The starting design is a nanobody directed at glycosyltransferase family protein 64 C3 from Arabidopsis thaliana.

Target sequence: DPDPCDATNQREFQKLRSDQITVLINGYSEYRIPLLQTIVASYSSSSIVSSILVLWGNPSTPDQLLDQLYQNLTQYSPGSASISLIQQSSSSLNARFLPRSSVDTRAVLICDDDVEIDQRSLEFAFSVWKSNPDRLVGTFVRSHGFDLQGKEWIYTVHPDKYSIVLTKFMMMKQDYLFEYSCKGGVEMEEMRMIVDQMRNCEDILMNFVAADRLRAGPIMVGAERVRDWGDARNEEVEERVRDVGLSSRRVEHRKRRGNCIREFHRVMGKMPLMYSYGKVVNSVGEQGLCRKAGKLVFCDRD

Starting nanobody: QVQLQESGGGLVQPGGSLRLSCAASGFTFSDYWMSWVRQAPGEGREWVSDISGSGGYTYYADSVKGRFTIARDNVKNTLYLLMDSLKSDDTAVYYCARELYYESSGEGYFDYWGQGTQVTVSS

Predicted structure:
């Protein structure tokens, strides 16, 4: 789109499709193209997916490779979803949230090129989102926290609460694309510049935007089958020469993301992130264990 | 074509100092975070330090904090690692690596690596 922030590109919510979603998936690495093709094919097979926009962030990729990628994406994807390959002019992570006139659904799914989630779990997440359309809904969560000793905000994981949904799988109202990219004046411009400087944290900033607008936290949903190829802690991920000393690297990553939280707090002058509790799961009949006739069975089950 | 070439390694006694350099070419150096990564004999690779494109942000592994300093010269397209108070545990091949981007799960990718330079700390 020539000007993604042109106000005439904003469609009324009621005129957008309510029965389907648009998938926005980042790609950058040529090494991940086979996985990207698999993930796109998987999303395309779902009847709730109207279109898939592959956002290619590496400007150095040869045109011939991109042409082959597009042909493979369309040839090997079995569903009726329209598939687009968009070569972005830069590798800025903020660009994944640009509003686009081709998005005609109320919901968008923001996702990475290294996570597989099964079709039933995708549809369940959409059901949860439809009941909560102003909230971010996702399967991977983290937390902000306040370190009392250092007197500073940090990026962390709590066992019983969360405040941040990751772009590994983030379903949201399409309006947030405009909110993130086009609104908020000088404060949002500065925060988007911080994302560019860190080459990180666009997901955290989107959580700030959503929390500030809604004054509520996100919603975590369970998935039946998840494969996270980007997390080296998983046994299924091959150790690669490019993957390194993971414990010290994870500490750096956590510190960098904590610095983002502190910078966003400084720029906004407040901490809009709010905690959510509990995970929504597609399982009505699993309500604790009761002993019946000497056997452990789920309570409230015949 | 992206190229990274390390230099400055060598043999040094405990307590000594070395300065490693990494000459970069084939890309806009100032746009990228750069890292030093090391690999000791028989060990996996260990991330050591990184620095932002402008040089305004630096991070260090706990094992080297206070002893090593990462720096860059964006005019000469060169990354540096100043190593002081060297210990035998610092013996390793040191690699220069270009950061691709960070994933939200805490994993970073390096899309280009140098060939490495050997640092040996022994009496």
């Amino acid at each position: 789109d020539p000007d993604p922030c042109d106000a005439t590109n904003q469609r009324e919510f009621q005129k957008l499709r309510s029965d389907q979603i648009t998938v926005l998936i980042n790609g950058y690495s040529e090494y991940r193209i086979p996985l990207l093709q698999t993930i796109v094919a998987s999303y395309s097979s779902s009847s709730i997916v109207s279109s898939i926009l592959v956002l290619w962030g590496n400007p150095s990729t040869p045109d011939q490779l991109l042409d082959q990628l597009y042909q493979n994406l369309t040839q090997y994807s079995p569903g009726s979803a329209s598939i687009s390959l968009i070569q972005q002019s830069s590798s800025s992570l903020n660009a994944r949230f640009l509003p686009r006139s081709s998005v005609d659904t109320r919901a968008v799914l923001i996702c990475d090129d290294d996570v597989e989630i099964d079709q039933r779990s995708l549809e369940f997440a959409f059901s949860v989102w439809k009941s909560n359309p102003d909230r971010l809904v996702g399967t991977f969560v983290r937390s902000h926290g306040f370190d009392l000793q250092g007197k500073e905000w940090i990026y962390t994981v709590h066992p019983d609460k969360y405040s941040i949904v990751l772009t590994k799988f983030m379903m949201m109202k399409q309006d947030y694309l405009f909110e993130y990219s086009c609104k908020g004046g000088v404060e949002m411009e500065e925060m988007r510049m911080i994302v560019d400087q860190m080459r990180n944290c666009e997901d955290i900033l989107m959580n700030f935007v959503a929390a500030d607008r809604l004054r509520a936290g996100p919603i975590m949903v369970g998935a039946e089958r998840v494969r996270d190829w980007g997390d080296a802690r998983n046994e299924e991920v091959e150790e690669r020469v490019r993957d390194v000393g993971l414990s010290s690297r994870r500490v750096e990553h956590r510190k960098r993301r904590g610095n983002c939280i502190r910078e966003f707090h400084r720029v906004m002058g407040k901490m809009p992130l709010m905690y959510s509790y509990g995970k929504v799961v597609n399982s009505v009949g699993e309500q604790g264990l009761c002993r019946k006739a000497g056997k452990l069975v789920f309570c409230d089950r015949d | 074509q992206v190229q990274l070439q390390e230099s400055g390694g060598g043999l040094v006694q405990p307590g000594g100092s070395l300065r490693l350099s990494c000459a970069a070419s084939g890309f806009t150096f100032s746009d990228y975070w750069m890292s030093w990564v090391r690999q000791a004999p028989g060990e996996g690779r260990e991330w050591v330090s990184d620095i932002s494109g402008s040089g305004g942000y630096t991070y260090y592994a706990d094992s080297v904090k206070g002893r090593f300093t990462i720096a860059r010269d964006n005019v000469k397209n060169t990354l540096y690692l100043l190593m002081d108070s060297l210990k035998s545990d610092d013996t390793a091949v040191y690699y220069c690596a270009r950061e691709l981007y960070y994933e939200s799960s805490g994993e970073g990718y390096f899309d280009y690596w140098g060939q490495g330079t050997q640092v040996t700390v022994s009496s």

Numbering runs sequentially along each chain, not by an antibody scheme. Every structure and every shift in binding comes from computation, and none is confirmed by measurement.

The nanobody rests W33, W47 and Y59 against target helices around M198 and S248 to N259, while its D50, D62 and E99 form salt bridges with target R249, K255 and R256. Its long CDR3 loop reaches toward target Y28, R32 and the acidic pair D113 and D114. Each step modifies the parent, the best design so far.

## Step 1: position 103

The variant with E to D at position 103 should bind about as well as the parent. The shorter acid keeps the salt bridge to target R32 but still lies near the like charge of D114. The parent stays.

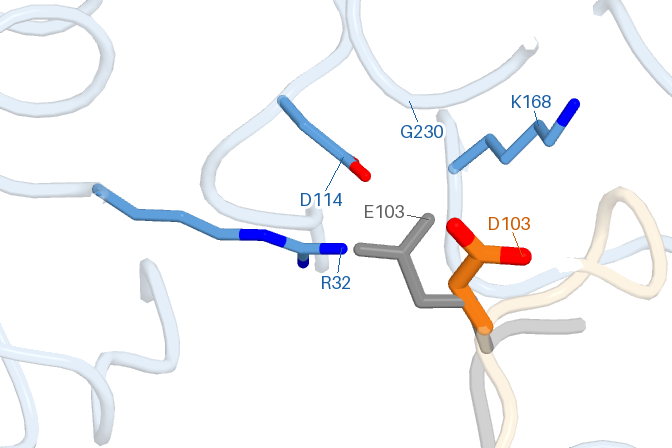
E to D at position 103, with the old side chain gray, the new one orange, and target R32, D114, K168 and G230 blue. Throughout, dashed lines are the polar contacts of just the one model drawn; some don't hold up in repeat predictions, and the text doesn't count them.

## Step 2: positions 103 and 105

When E to D at position 103 and S to R at position 105 are applied, binding should weaken slightly. The arginine pairs with target D114 but approaches the positive R32 and K168, and binder D103 loses steady contact as the pose shifts. Neither change is kept.

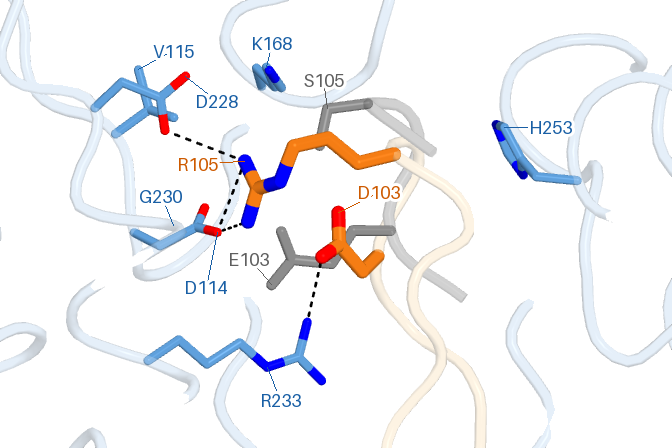
E to D at position 103 and S to R at 105, with target D114, K168 and H253.

## Step 3: positions 103 and 105

Following E to D at position 103 and S to G at position 105, the complex is predicted to be about equally stable. The salt bridge to target R32 disappears, perhaps offset by new contacts from binder Y101 to target S91 and R199. The parent stands.

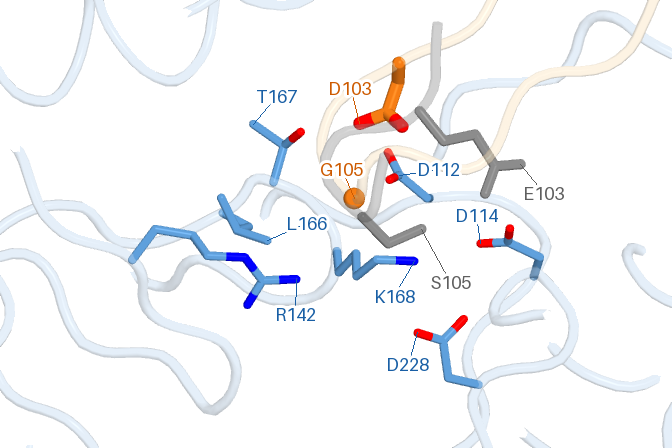
E to D at position 103 and S to G at 105, with target R142, L166 and K168.

## Step 4: position 103

The variant with E to G at position 103 should bind more tightly. Glycine gives up the salt bridge to target R32 and only grazes N200 and R257. Removing an acid from beside target D113 and D114, or freeing the backbone, may outweigh that loss. This becomes the parent.

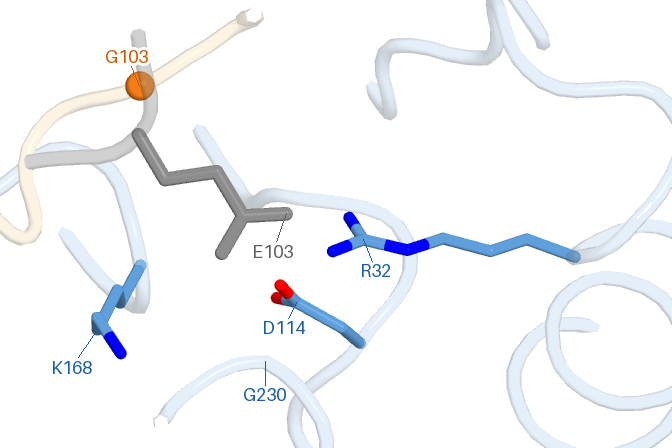
E to G at position 103, with target R32, D114 and K168.

## Step 5: positions 103 and 106

With G to D at both positions 103 and 106, binding should weaken. Binder D106 gains a salt bridge to target R142, but D103 lands near the target acids E202 and D203. Repulsion or lost glycine flexibility could be responsible, and both changes are dropped.

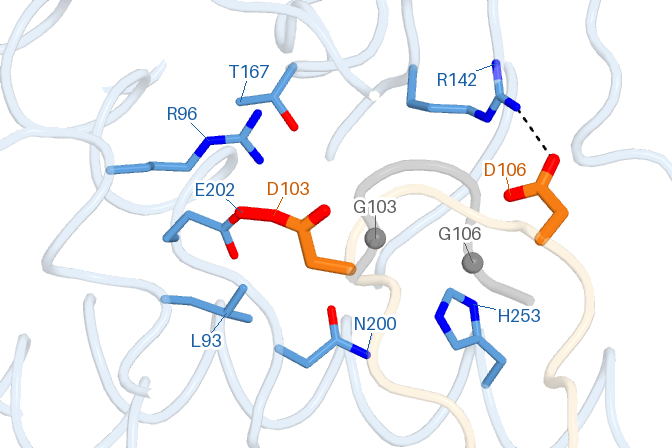
G to D at positions 103 and 106, with target R142, N200 and E202.

## Step 6: positions 102 and 107

Following Y to S at position 102 and E to S at position 107, the modelled complex is more stable. The pose shifts, and where the tyrosine made little contact, S102 hydrogen-bonds to target R199 and N200. Position 107 trades a salt bridge with target R250 for a hydrogen bond to R32 and leaves the like charge of D231. Both serines carry forward, sharing the credit.

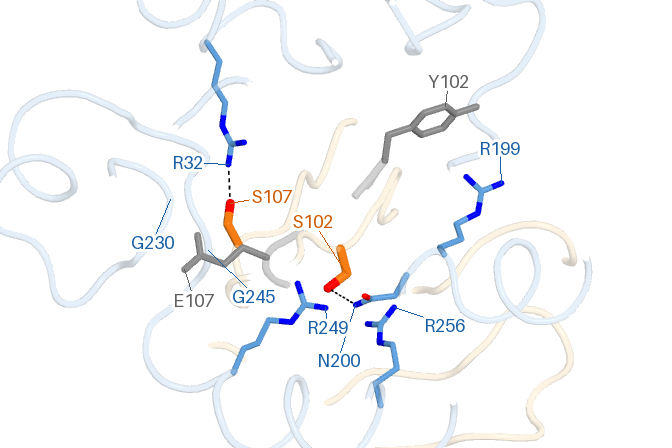
Y to S at position 102 and E to S at 107, with the old binder overlaid on the new pose beside target R32, R199 and N200.

## Step 7: positions 104 and 109

The variant with S to G at position 104 and Y to W at position 109 should bind less tightly. The serine's hydrogen bond to target D112 disappears, and the tryptophan lies against target D243 to G245. In the altered pose, binder Y59 stops packing against target K255 and R256, a possible cost. The pair is discarded.

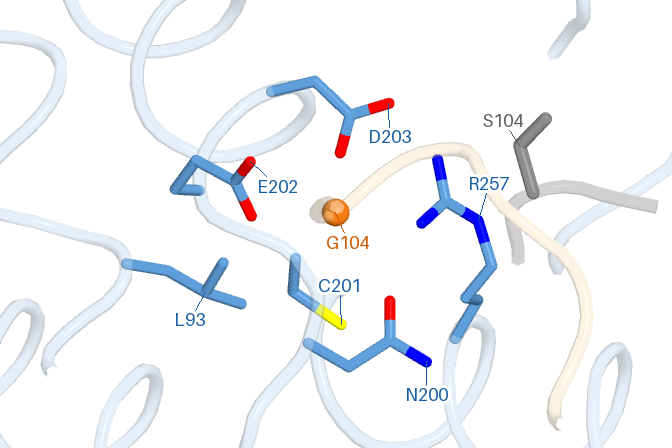
S to G at position 104, with the old binder overlaid on the new pose beside target E202 and R257.

## Step 8: positions 102, 103 and 107

When S to Y at position 102, G to S at position 103 and S to E at position 107 are applied, binding should weaken. This largely reverses step 6: the salt bridge to target R250 returns, but position 102 forfeits its hydrogen bonds to target R199 and N200. The parent stays.

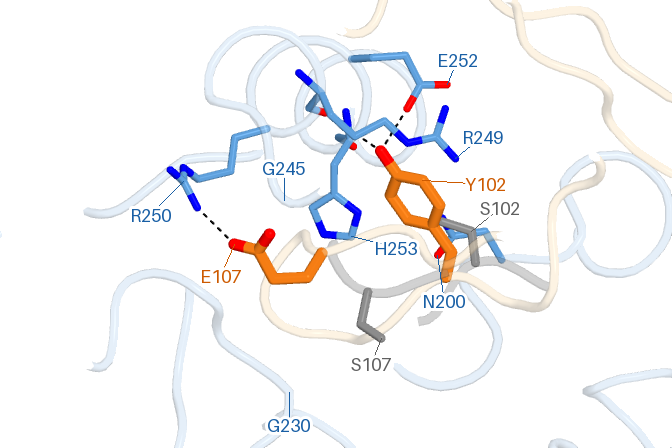
S to Y at position 102 and S to E at 107, with target N200, R250 and H253.

## Step 9: positions 102, 105 and 107

Following S to E at positions 102 and 107 and S to D at position 105, the complex is predicted to be far less stable. Each acid finds a salt bridge, yet E102 approaches target D113, its hydrogen bonds to R199 and N200 vanish, and the pose moves. The ion pairs may not repay the cost of stripping water from three charges. None is kept.

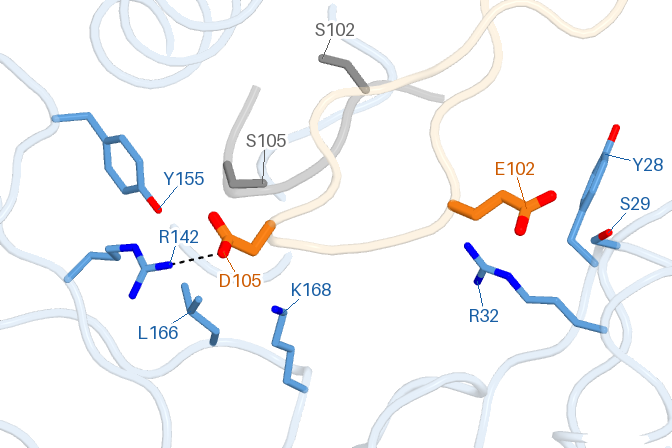
S to E at position 102 and S to D at 105, with the old binder overlaid on the new pose beside target R32, R142 and K168.

## Step 10: positions 101, 105 and 106

The variant with Y to F at position 101, S to D at position 105 and G to K at position 106 should bind less tightly. Phenylalanine loses the hydrogen bond to target R32. The aspartate pairs with target R142 and K168 but nears D231, while the lysine nears R250. These like charges may contribute, though no change is isolated. The parent remains.

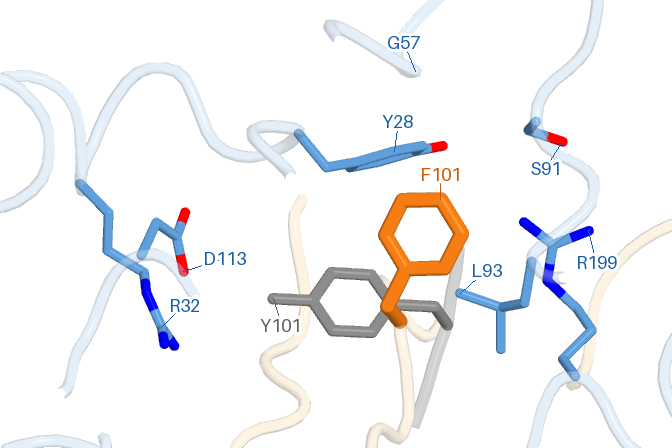
Y to F at position 101, with target Y28, R32, S91 and L93.

## Step 11: positions 59, 101 and 104

With Y to F at positions 59 and 101 and S to G at position 104, binding should strengthen slightly. Hydrogen bonds from these side chains to target N259, R32 and D112 are lost. In a shifted pose, however, F59 adds packing against target M198, and F101 against S91 and R199, which may compensate. All three changes enter the parent.

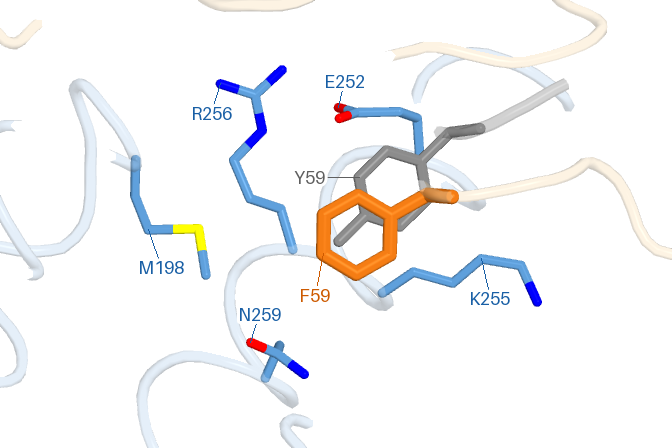
Y to F at position 59, with target M198, K255, R256 and N259.

## Step 12: positions 102 and 105

Following S to E at position 102 and S to D at position 105, the computed complex is far less stable. The parent's S105 hydrogen-bonds to target R32 and D113, whereas aspartate relocates to R142 and R257. Binder E102 pairs with target R32 and R233. The accompanying shift in pose may cost more than these salt bridges return, and neither change is kept.

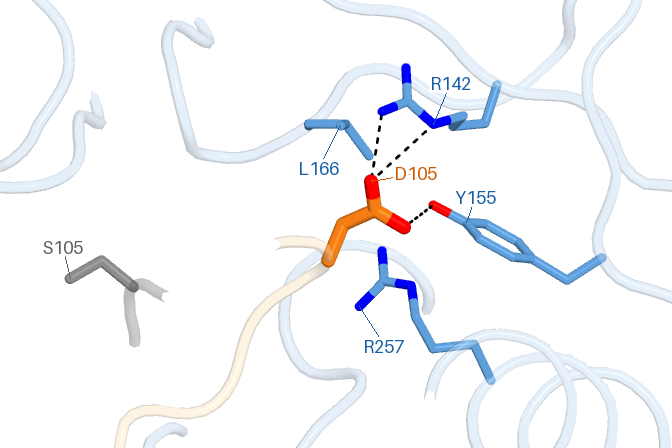
S to D at position 105, with the old binder overlaid on the new pose beside target R142, Y155 and R257.

## Step 13: positions 32 and 33

The variant with Y to D at position 32 and W to F at position 33 should bind about as well as the parent. Binder D32 gains a salt bridge to target R199, while F33 still packs against target M198 and R256 but cannot hydrogen-bond to Q197. Gain and loss may cancel, and the parent stays.

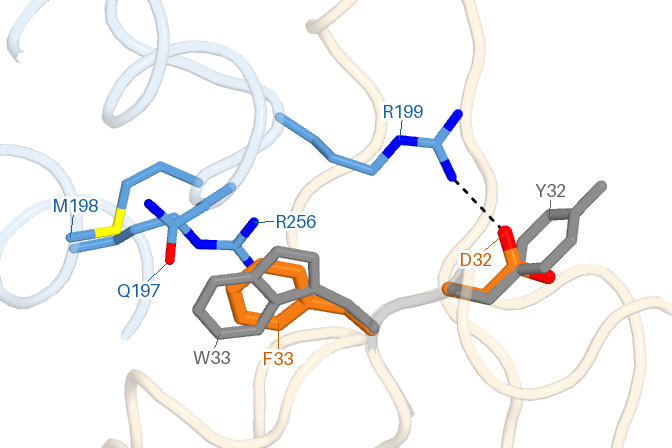
Y to D at position 32 and W to F at 33, with target Q197, M198, R199 and R256.

## Step 14: position 102

When S to E at position 102 is applied alone, binding should remain about the same. Glutamate replaces a glancing contact with bonds to target Y31 and R32, so its contacts do not explain the lack of gain. The loss in step 12 therefore seems to require D105, alone or together with E102. The change is not kept.

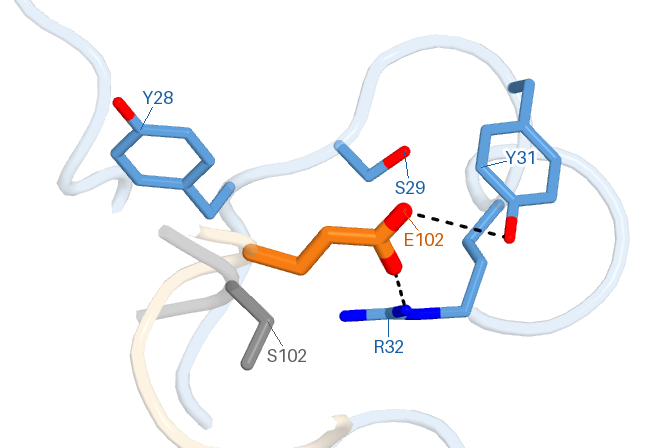
S to E at position 102, with target Y28, Y31 and R32.

## Step 15: positions 105, 107 and 109

Following S to D at position 105, S to E at position 107 and Y to W at position 109, the complex is predicted to be about equally stable. The pose shifts, the acids pair with target R249 and R240, and the tryptophan packs around target V244 and S248. Binder D105 is thus tolerated in this combination, even near target D114. The parent stands.

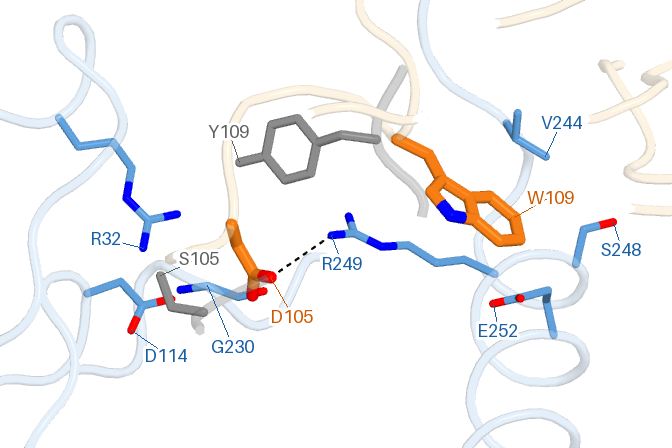
Y to W at position 109 and S to D at 105, with target D114, V244 and R249.

## What the target favors

The best design is that of step 11, predicted to bind far more tightly than the start. It carries F59, F101, S102, G103, G104 and S107.

Final nanobody: QVQLQESGGGLVQPGGSLRLSCAASGFTFSDYWMSWVRQAPGEGREWVSDISGSGGYTFYADSVKGRFTIARDNVKNTLYLLMDSLKSDDTAVYYCARELFSGGSGSGYFDYWGQGTQVTVSS

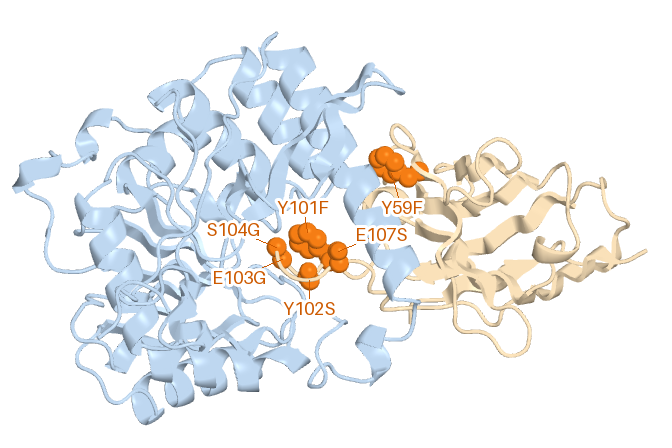
The final complex, with the target pale blue, the binder pale orange and side chains that differ from the start as orange spheres.

The predictions favor aromatic side chains at binder positions 33, 57 and 59 against the target surface around M198, at 101 against target Y28 and L93, and at 110 and 113 against target V244. Binder W47 lies along the helix bearing target K255 and R256, whose charges are met by acids at binder positions 50, 62 and 99.

From binder positions 102 to 107, they favor small, uncharged residues. Glycine at 103 is the only improvement isolated as a single change, while serines at 105 and 107 hydrogen-bond to a target surface of mixed charge. Adding charge to this stretch is best avoided: it is at most neutral for predicted binding, even when salt bridges form, and both of the largest losses combine acids at 102 and 105.